Researcher: The target is a lysozyme inhibitor LprI-like N-terminal domain-containing protein from Burkholderiales: MSAASSAHALDCANAVSTVDMNDCAAQEQQQVEKQLNEVYRRVLAATPAKVGGAKPAKPKDSLVAAQRLWVKFREADCKAVLDLWSEGSIRNLQYLGCMRDHAQLRIKQLEAFKTQP

The starting binder is this nanobody: QVQLVESGGGLVQAGGSLRLSCAASRYNNDDSIRAWFRRAPGKEREFVAAISSLIDVPYYADSVKGRFTISRDHAKNTVSLQMNSLRPEDTAVYYCAIKEGTGVSEEDEDYDYWGQGTRVTVSA

Backbone model:
């Protein structure tokens, strides 16, 4: 039977099989994704709904729209990486790394957004 | 129109096992995430497990790691959830979901298609 990967504890310091390396990369990517969501919620909560006078800007709405587009962009960009490595033994690692790297950069961008006016 | 039908729910004693299955019809896009969510009585729907159709890599909520296993059968267009070492706190309605795209999400609002759910009750 094509079994799912082992469900008990992985030793990621010593992972050598392709299955274990992919599972460890997925766990790392999942942890970065949790960090991204935490930062996004915090920055969104700190972002004013309106700025200005009679016809105010709506920076909270703009940030939500930007984040939605960023999610779609990351998916497409990392699909291109997956396709580039389609015949390589490390295609999943390249894809998961792409997803992680995008999330790490986005965290920095969101933190920079928070520190501006 | 896309249909997701869950099966395999039921009543089981703590420590027992159940296998849930979800059959998808009119949907075979490999650029998708197949997932299980659950809603316990009086609580919000929460993420349980997901599998990327492109890379067949599973993801799990911390509360189910080591006990639950998600898997796909591409030929049957099904996704399954093997639930072992069940606890009373696993009692919930379990929902199958599909998200278009390749990025796994733990947020139920990101998912595009939903089944009607199957009830799992774990007695002490």
């Amino acid at each position: 039977m094509s079994a799912a990967s082992s469900a008990h504890a992985l030793d990621c310091a010593n992972a050598v099989s392709t299955v274990d390396m992919n599972d460890c990369a997925a766990q790392e990517q999942q942890q970065v994704e949790k960090q991204l969501n935490e930062v996004y919620r915090r920055v969104l909560a700190a972002t004013p709904a309106k700025v200005g006078g009679a016809k105010p800007a709506k920076p909270k709405d703009s940030l939500v729209a930007a984040q939605r587009l960023w999610v779609k962009f990351r998916e497409a960009d990392c699909k291109a990486v997956l396709d580039l490595w389609s015949e390589g033994s490390i295609r999943n690692l390249q894809y998961l790394g792409c997803m992680r790297d995008h999330a790490q950069l986005r965290i920095k961008q969101l933190e920079a957004f928070k520190t501006q006016p | 129109q896309v249909q997701l039908v869950e099966s395999g729910g039921g009543l089981v004693q703590a420590g027992g096992s159940l296998r849930l299955s979800c059959a998808a019809s009119r949907y075979n896009n490999d650029d998708s995430i197949r997932a299980w969510f659950r809603r316990a009585p009086g609580k919000e729907r929460e993420f349980v497990a997901a599998i990327s159709s492109l890379i067949d890599v599973p993801y799990y909520a911390d509360s189910v790691k080591g006990r639950f296993t998600i898997s796909r059968d591409h030929a049957k267009n099904t996704v399954s959830l093997q639930m072992n070492s069940l606890r009373p706190e696993d009692t919930a309605v379990y929902y199958c979901a599909i998200k278009e795209g390749t990025g796994v999400s733990e947020e139920d609002e990101d998912y595009d298609y939903w089944g009607q759910g199957t009830r799992v009750t774990v007695s002490a």

Modeller: Structures and binding changes alike are computed predictions, not laboratory measurements.

Researcher: Numbering straight along the chain, what does V57H in CDR2 do?

Modeller: Predicted affinity is essentially unchanged. Neither the valine nor the histidine version can be placed reliably on the target, so there are no contacts to compare. The starting design remains the baseline.

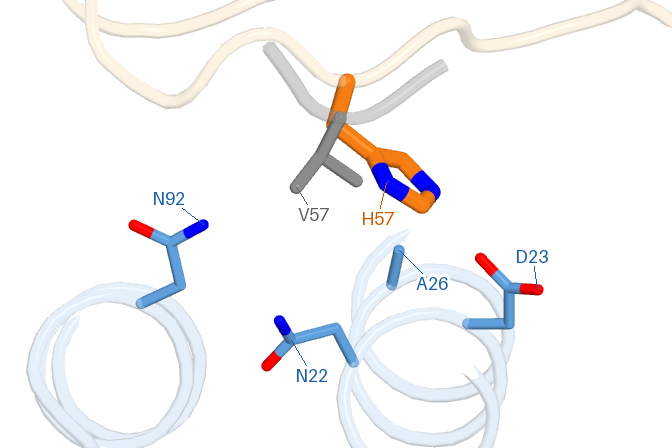
V57H, with the old side chain in gray, the new one in orange and target residues N22, D23, A26 and N92 in blue. In every panel, a dashed line is a polar contact in that particular model; some don't hold up in repeat predictions, and the text doesn't count them.

Researcher: And Y59M, in the same loop?

Modeller: It underperforms in silico and is dropped. A flexible chain replaces an aromatic ring, but with both binding modes uncertain, contacts cannot explain the loss.

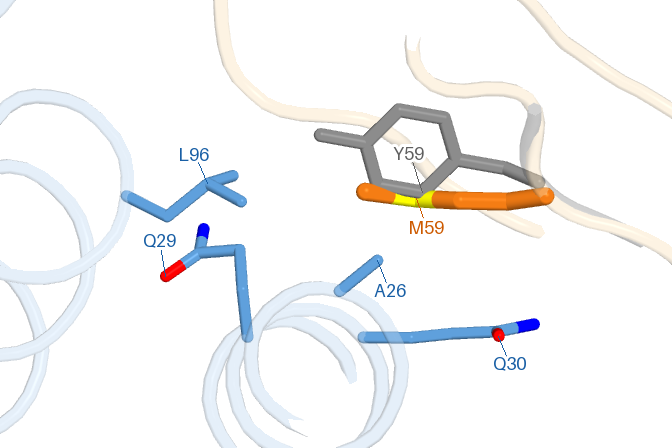
Y59M with target residues A26, Q29, Q30 and L96.

Researcher: How does S52N, also in CDR2, fare?

Modeller: The predicted effect is positive, and S52N joins the baseline. The nanobody now has a credible position on the target, with its N52 grazing target Y95. The longer amide may suit that tyrosine better than serine does, though so light a contact hardly explains the whole change.

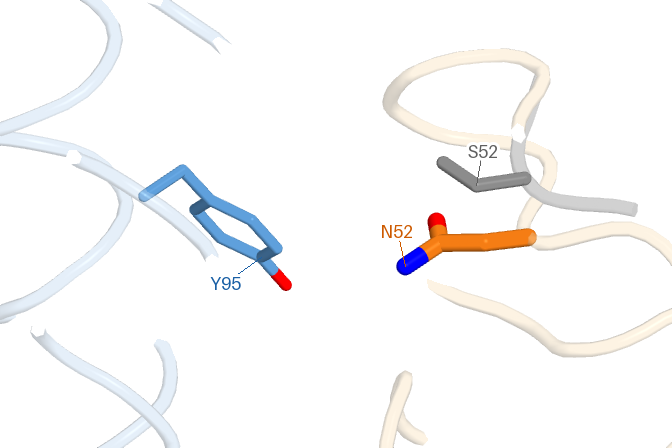
S52N beside target Y95.

Researcher: What about V57N on that baseline?

Modeller: This candidate is predicted to bind more weakly. Valine lightly brushes target A26 and N92, whereas with asparagine the placement becomes uncertain. A nonpolar side chain may suit this edge of the interface, and valine stays.

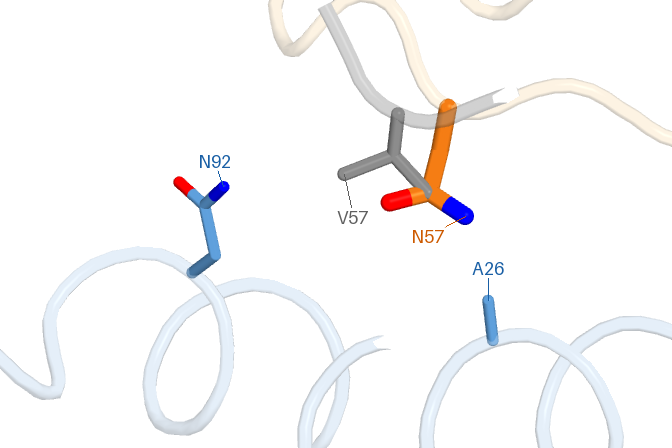
V57N with target A26 and N92.

Researcher: What happens with T102K in CDR3?

Modeller: Predicted affinity is far lower. Threonine rests against target E75, hydrogen bonds to it through both backbone and side chain, and also bonds to target Y95. The lysine version has no dependable binding mode. Its charge might complement glutamate, but its long chain probably cannot reproduce those close bonds.

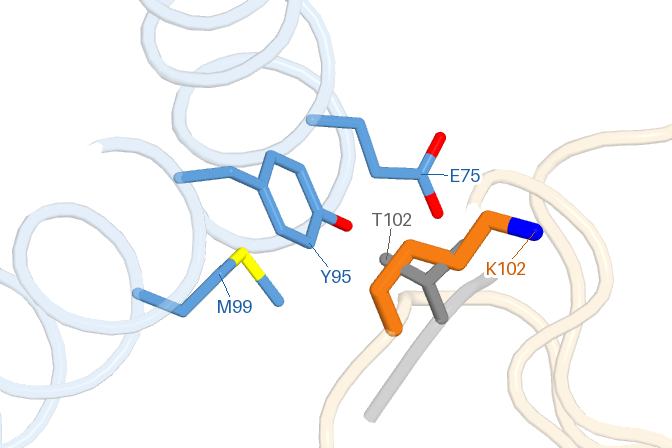
T102K with target E75, Y95 and M99.

Researcher: And T102S?

Modeller: It is inferior by the score, though less so than lysine. Serine retains a hydroxyl that could bond to target E75 and Y95, yet the complex is no longer well defined. Threonine's methyl group may add packing or orient the hydroxyl, and the baseline keeps T102.

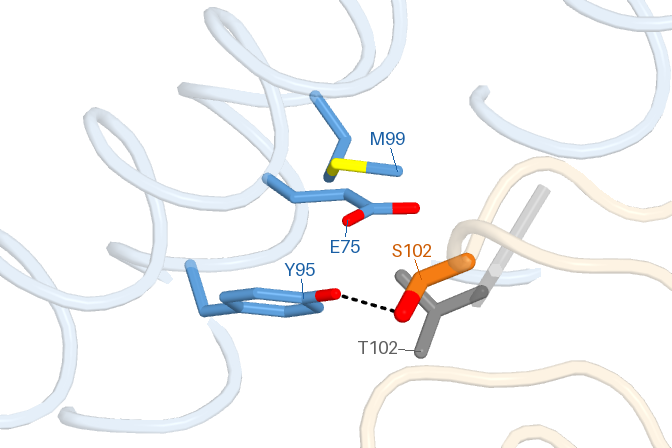
T102S alongside target E75, Y95 and M99.

Researcher: Further along CDR3, what does E106T do?

Modeller: It ties with the baseline in silico and is not adopted. Glutamate's hydrogen bond to target Q30 fades to a faint touch with threonine, while binder D110 gains a hydrogen bond to target N37. The two changes may cancel.

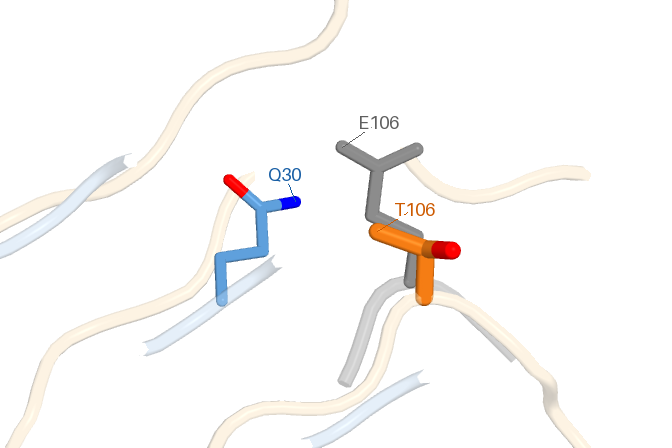
E106T next to target Q30.

Researcher: How does Y59S in CDR2 compare?

Modeller: The predicted effect is strongly negative. In this baseline, tyrosine lies against target A26 and Q30, and with serine no reliable arrangement emerges. Both have a hydroxyl, so the broad ring is the likely missing ingredient.

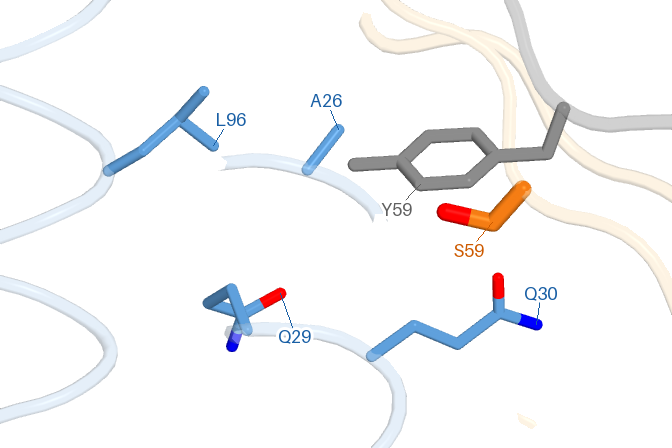
Y59S with target A26, Q29, Q30 and L96.

Researcher: What about E109I in CDR3?

Modeller: Predicted affinity stays about level, so E109 remains. Its salt bridge to target R41 gives way to a marginal isoleucine contact, while binder E107 settles against that arginine. The neighbor may compensate, suggesting that this particular bridge is dispensable.

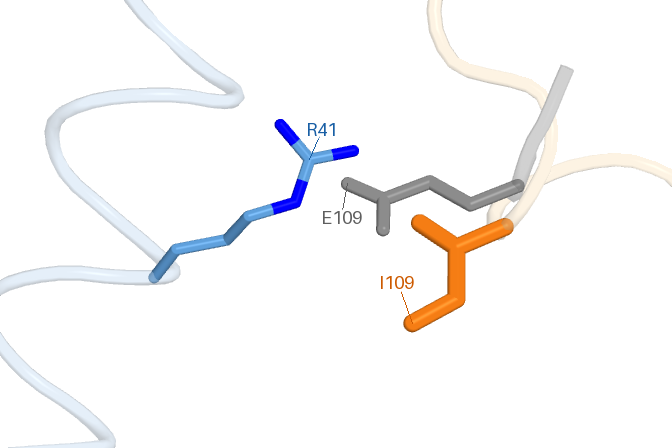
E109I beside target R41.

Researcher: And G103L, in that same loop?

Modeller: It is predicted to bind much more weakly. Glycine sits just within reach of target Q29, E33, R74, E75 and M99, and leucine leaves the binder without a clear placement. A bulky hydrocarbon probably fits poorly in this confined, largely polar space.

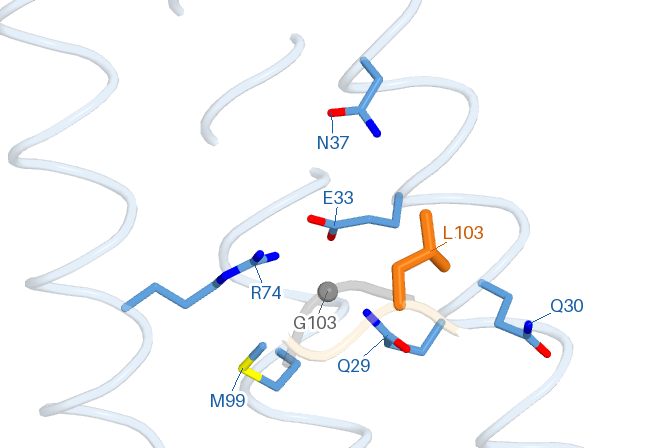
G103L among target Q29, Q30, E33, N37, R74 and M99.

Researcher: Back in CDR2, what does V57S give?

Modeller: It underperforms the baseline in silico. Valine's light contacts with target A26 and N92 give way to an uncertain complex. As with asparagine, a small polar group seems a poor substitute, although histidine makes no difference in the starting design.

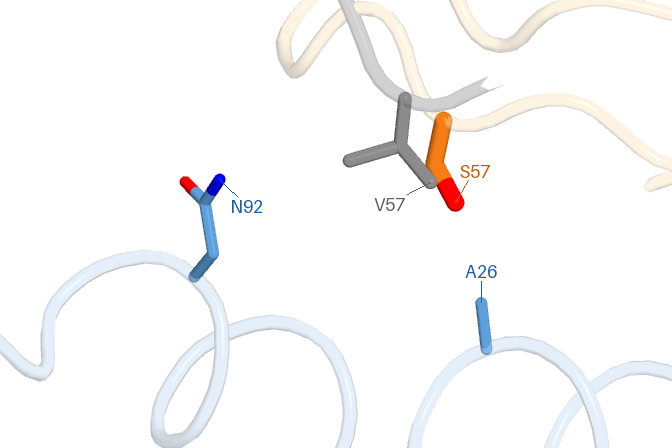
V57S near target A26 and N92.

Researcher: What is the effect of D31I in CDR1?

Modeller: The predicted effect is negative. Aspartate sits near target E75, so removing its like charge might seem helpful, yet the isoleucine version has no trustworthy placement. The contacts do not explain this result.

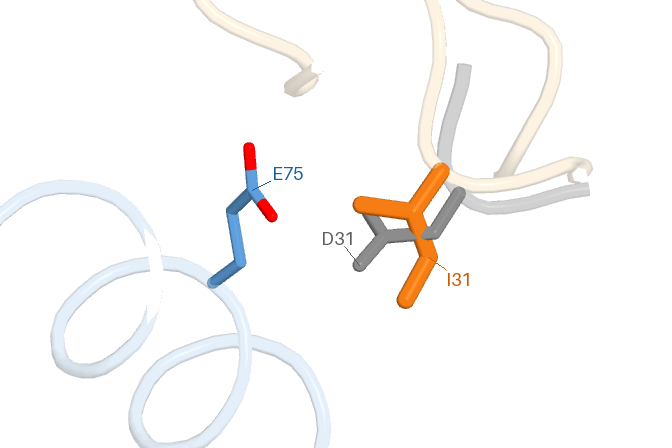
D31I with target E75.

Researcher: How about I55L in CDR2?

Modeller: That candidate is far inferior by the score. Isoleucine nestles among target L82, N92, Y95 and L96, a mostly hydrophobic patch, while leucine yields no convincing complex. The two are equal in size and similarly oily, so the position of the branch probably matters.

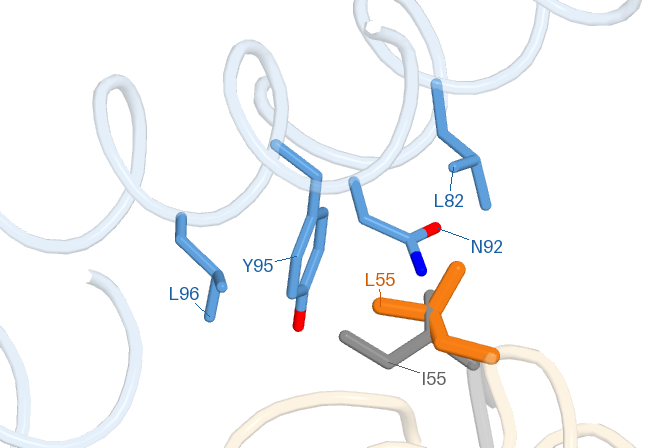
I55L among target L82, N92, Y95 and L96.

Researcher: And Y59I?

Modeller: Predicted affinity is lower. The ring that covers target A26 and Q30 is gone, and the binding mode becomes unclear. The loss is smaller than with serine, hinting that hydrophobic bulk partly substitutes, but neither isoleucine nor methionine matches tyrosine.

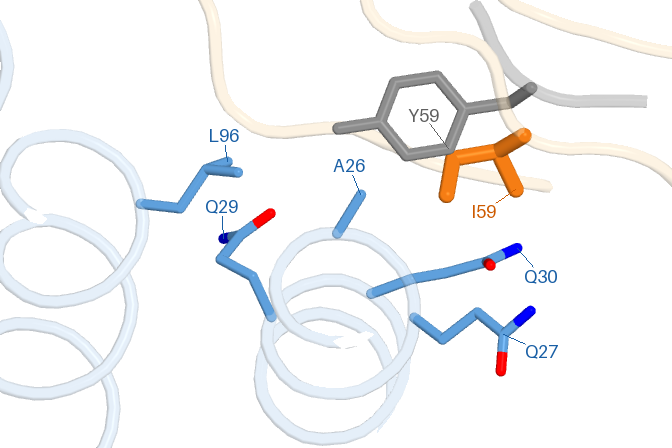
Y59I with target A26, Q27, Q29, Q30 and L96.

Researcher: What does K99H do at the start of CDR3?

Modeller: It is predicted to bind more weakly. Lysine has no consistent contact with the target, and the histidine version cannot be placed with confidence, so contacts offer no explanation. An effect on loop shape is possible.

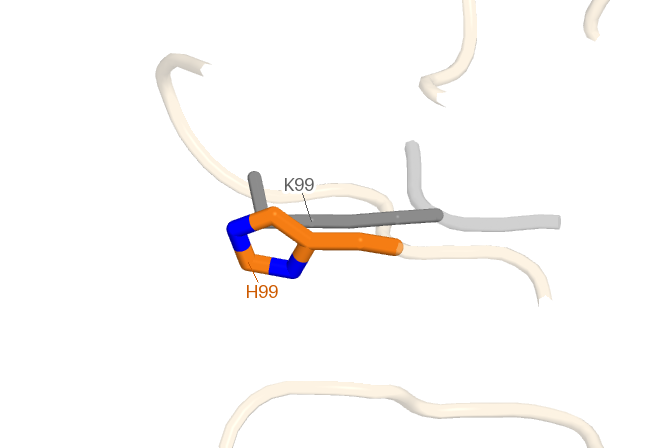
K99H, with no target residue near enough to draw.

Researcher: What about N52E in CDR2?

Modeller: It underperforms by a wide margin in silico. Asparagine skims target Y95, but glutamate leaves the complex unresolved. Its extra length or negative charge may be unwelcome there. The baseline still carries only S52N.

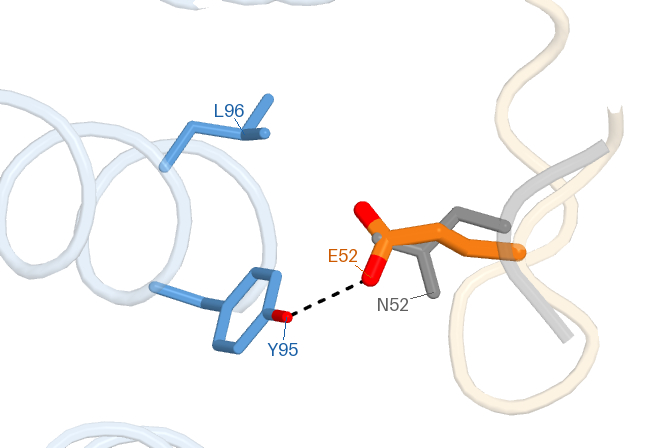
N52E with target Y95 and L96.

Researcher: How does G103T in CDR3 fare?

Modeller: It is predicted to bind more tightly and becomes the baseline. Where glycine makes only glancing contacts, threonine hydrogen bonds to target R74 and E75 and adds a backbone bond to E75. Binder N52 also gains a hydrogen bond to target Y95, although binder T102 loses its side-chain bond to target E75, and binder E106 its bond to target Q30. Unlike leucine, threonine is compact and polar, which plausibly suits these charged neighbors.

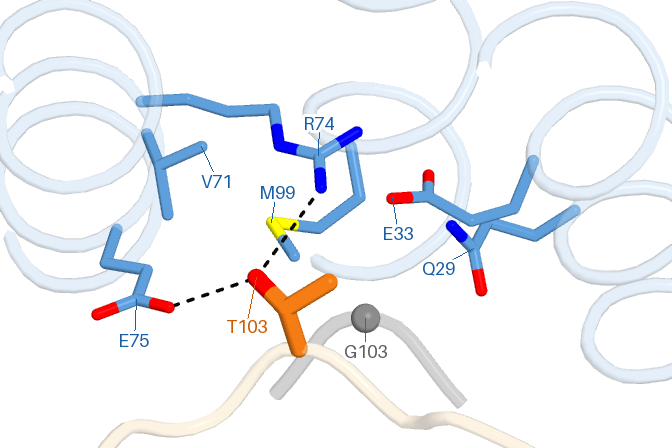
G103T among target Q29, E33, V71, R74, E75 and M99.

Researcher: And the adjacent mutation, V104L?

Modeller: It outperforms the new baseline in silico and is kept. Valine only grazes target E33, whereas leucine packs against target Q30, and binder E106 regains its hydrogen bond to that glutamine. The extra reach probably lets leucine meet the helix surface.

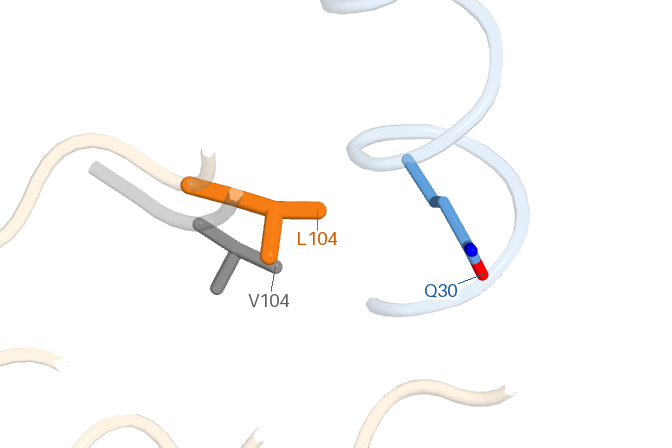
V104L beside target Q30.

Researcher: Which design is best overall?

Modeller: S52N/G103T/V104L is far superior to the start by the score, though its predicted interface is only moderately confident. Its sequence is: QVQLVESGGGLVQAGGSLRLSCAASRYNNDDSIRAWFRRAPGKEREFVAAINSLIDVPYYADSVKGRFTISRDHAKNTVSLQMNSLRPEDTAVYYCAIKEGTTLSEEDEDYDYWGQGTRVTVSA

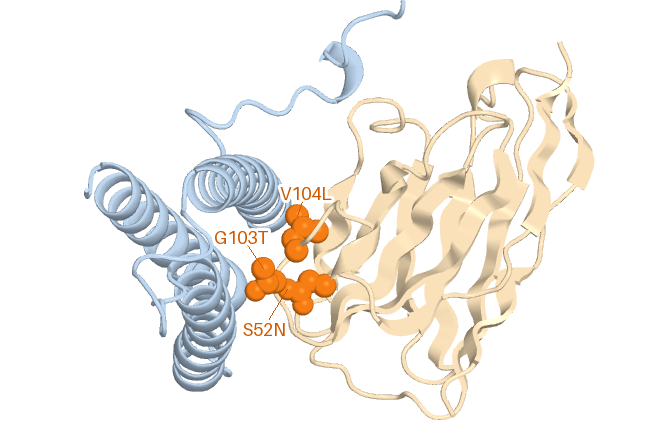
The whole final complex, with the target in pale blue, the binder in pale orange and the S52N/G103T/V104L side chains as orange spheres.

Researcher: What does this target want from a binder?

Modeller: The predictions favor closely fitted packing from CDR2 and a polar network from CDR3, both against target helices. In CDR2, L54 and I55 cover the patch around target L82 and Y95, and the neutral amide of N52 bonds to that tyrosine. Binder position 59 favors tyrosine, which lies on target A26 and Q30 and bonds to Q29, while the backbone of framework Y60 bonds to target Q30.

In CDR3, the predictions favor threonines at 102 and 103 for hydrogen bonding around target R74, E75 and Y95, and leucine at 104 to reach target Q30. Binder E106 and E107 form salt bridges with target K34 and R41, respectively, although the charges at binder positions 106 and 109 each appear dispensable in the S52N baseline.

The predictions disfavor lysine at binder position 102, leucine at 103, glutamate at 52, small polar residues at 57 and loss of the ring at 59. They also argue against treating close substitutions such as I55L and T102S as safe, or assuming that binder residues without a helpful contact, such as D31 and K99, are free to change.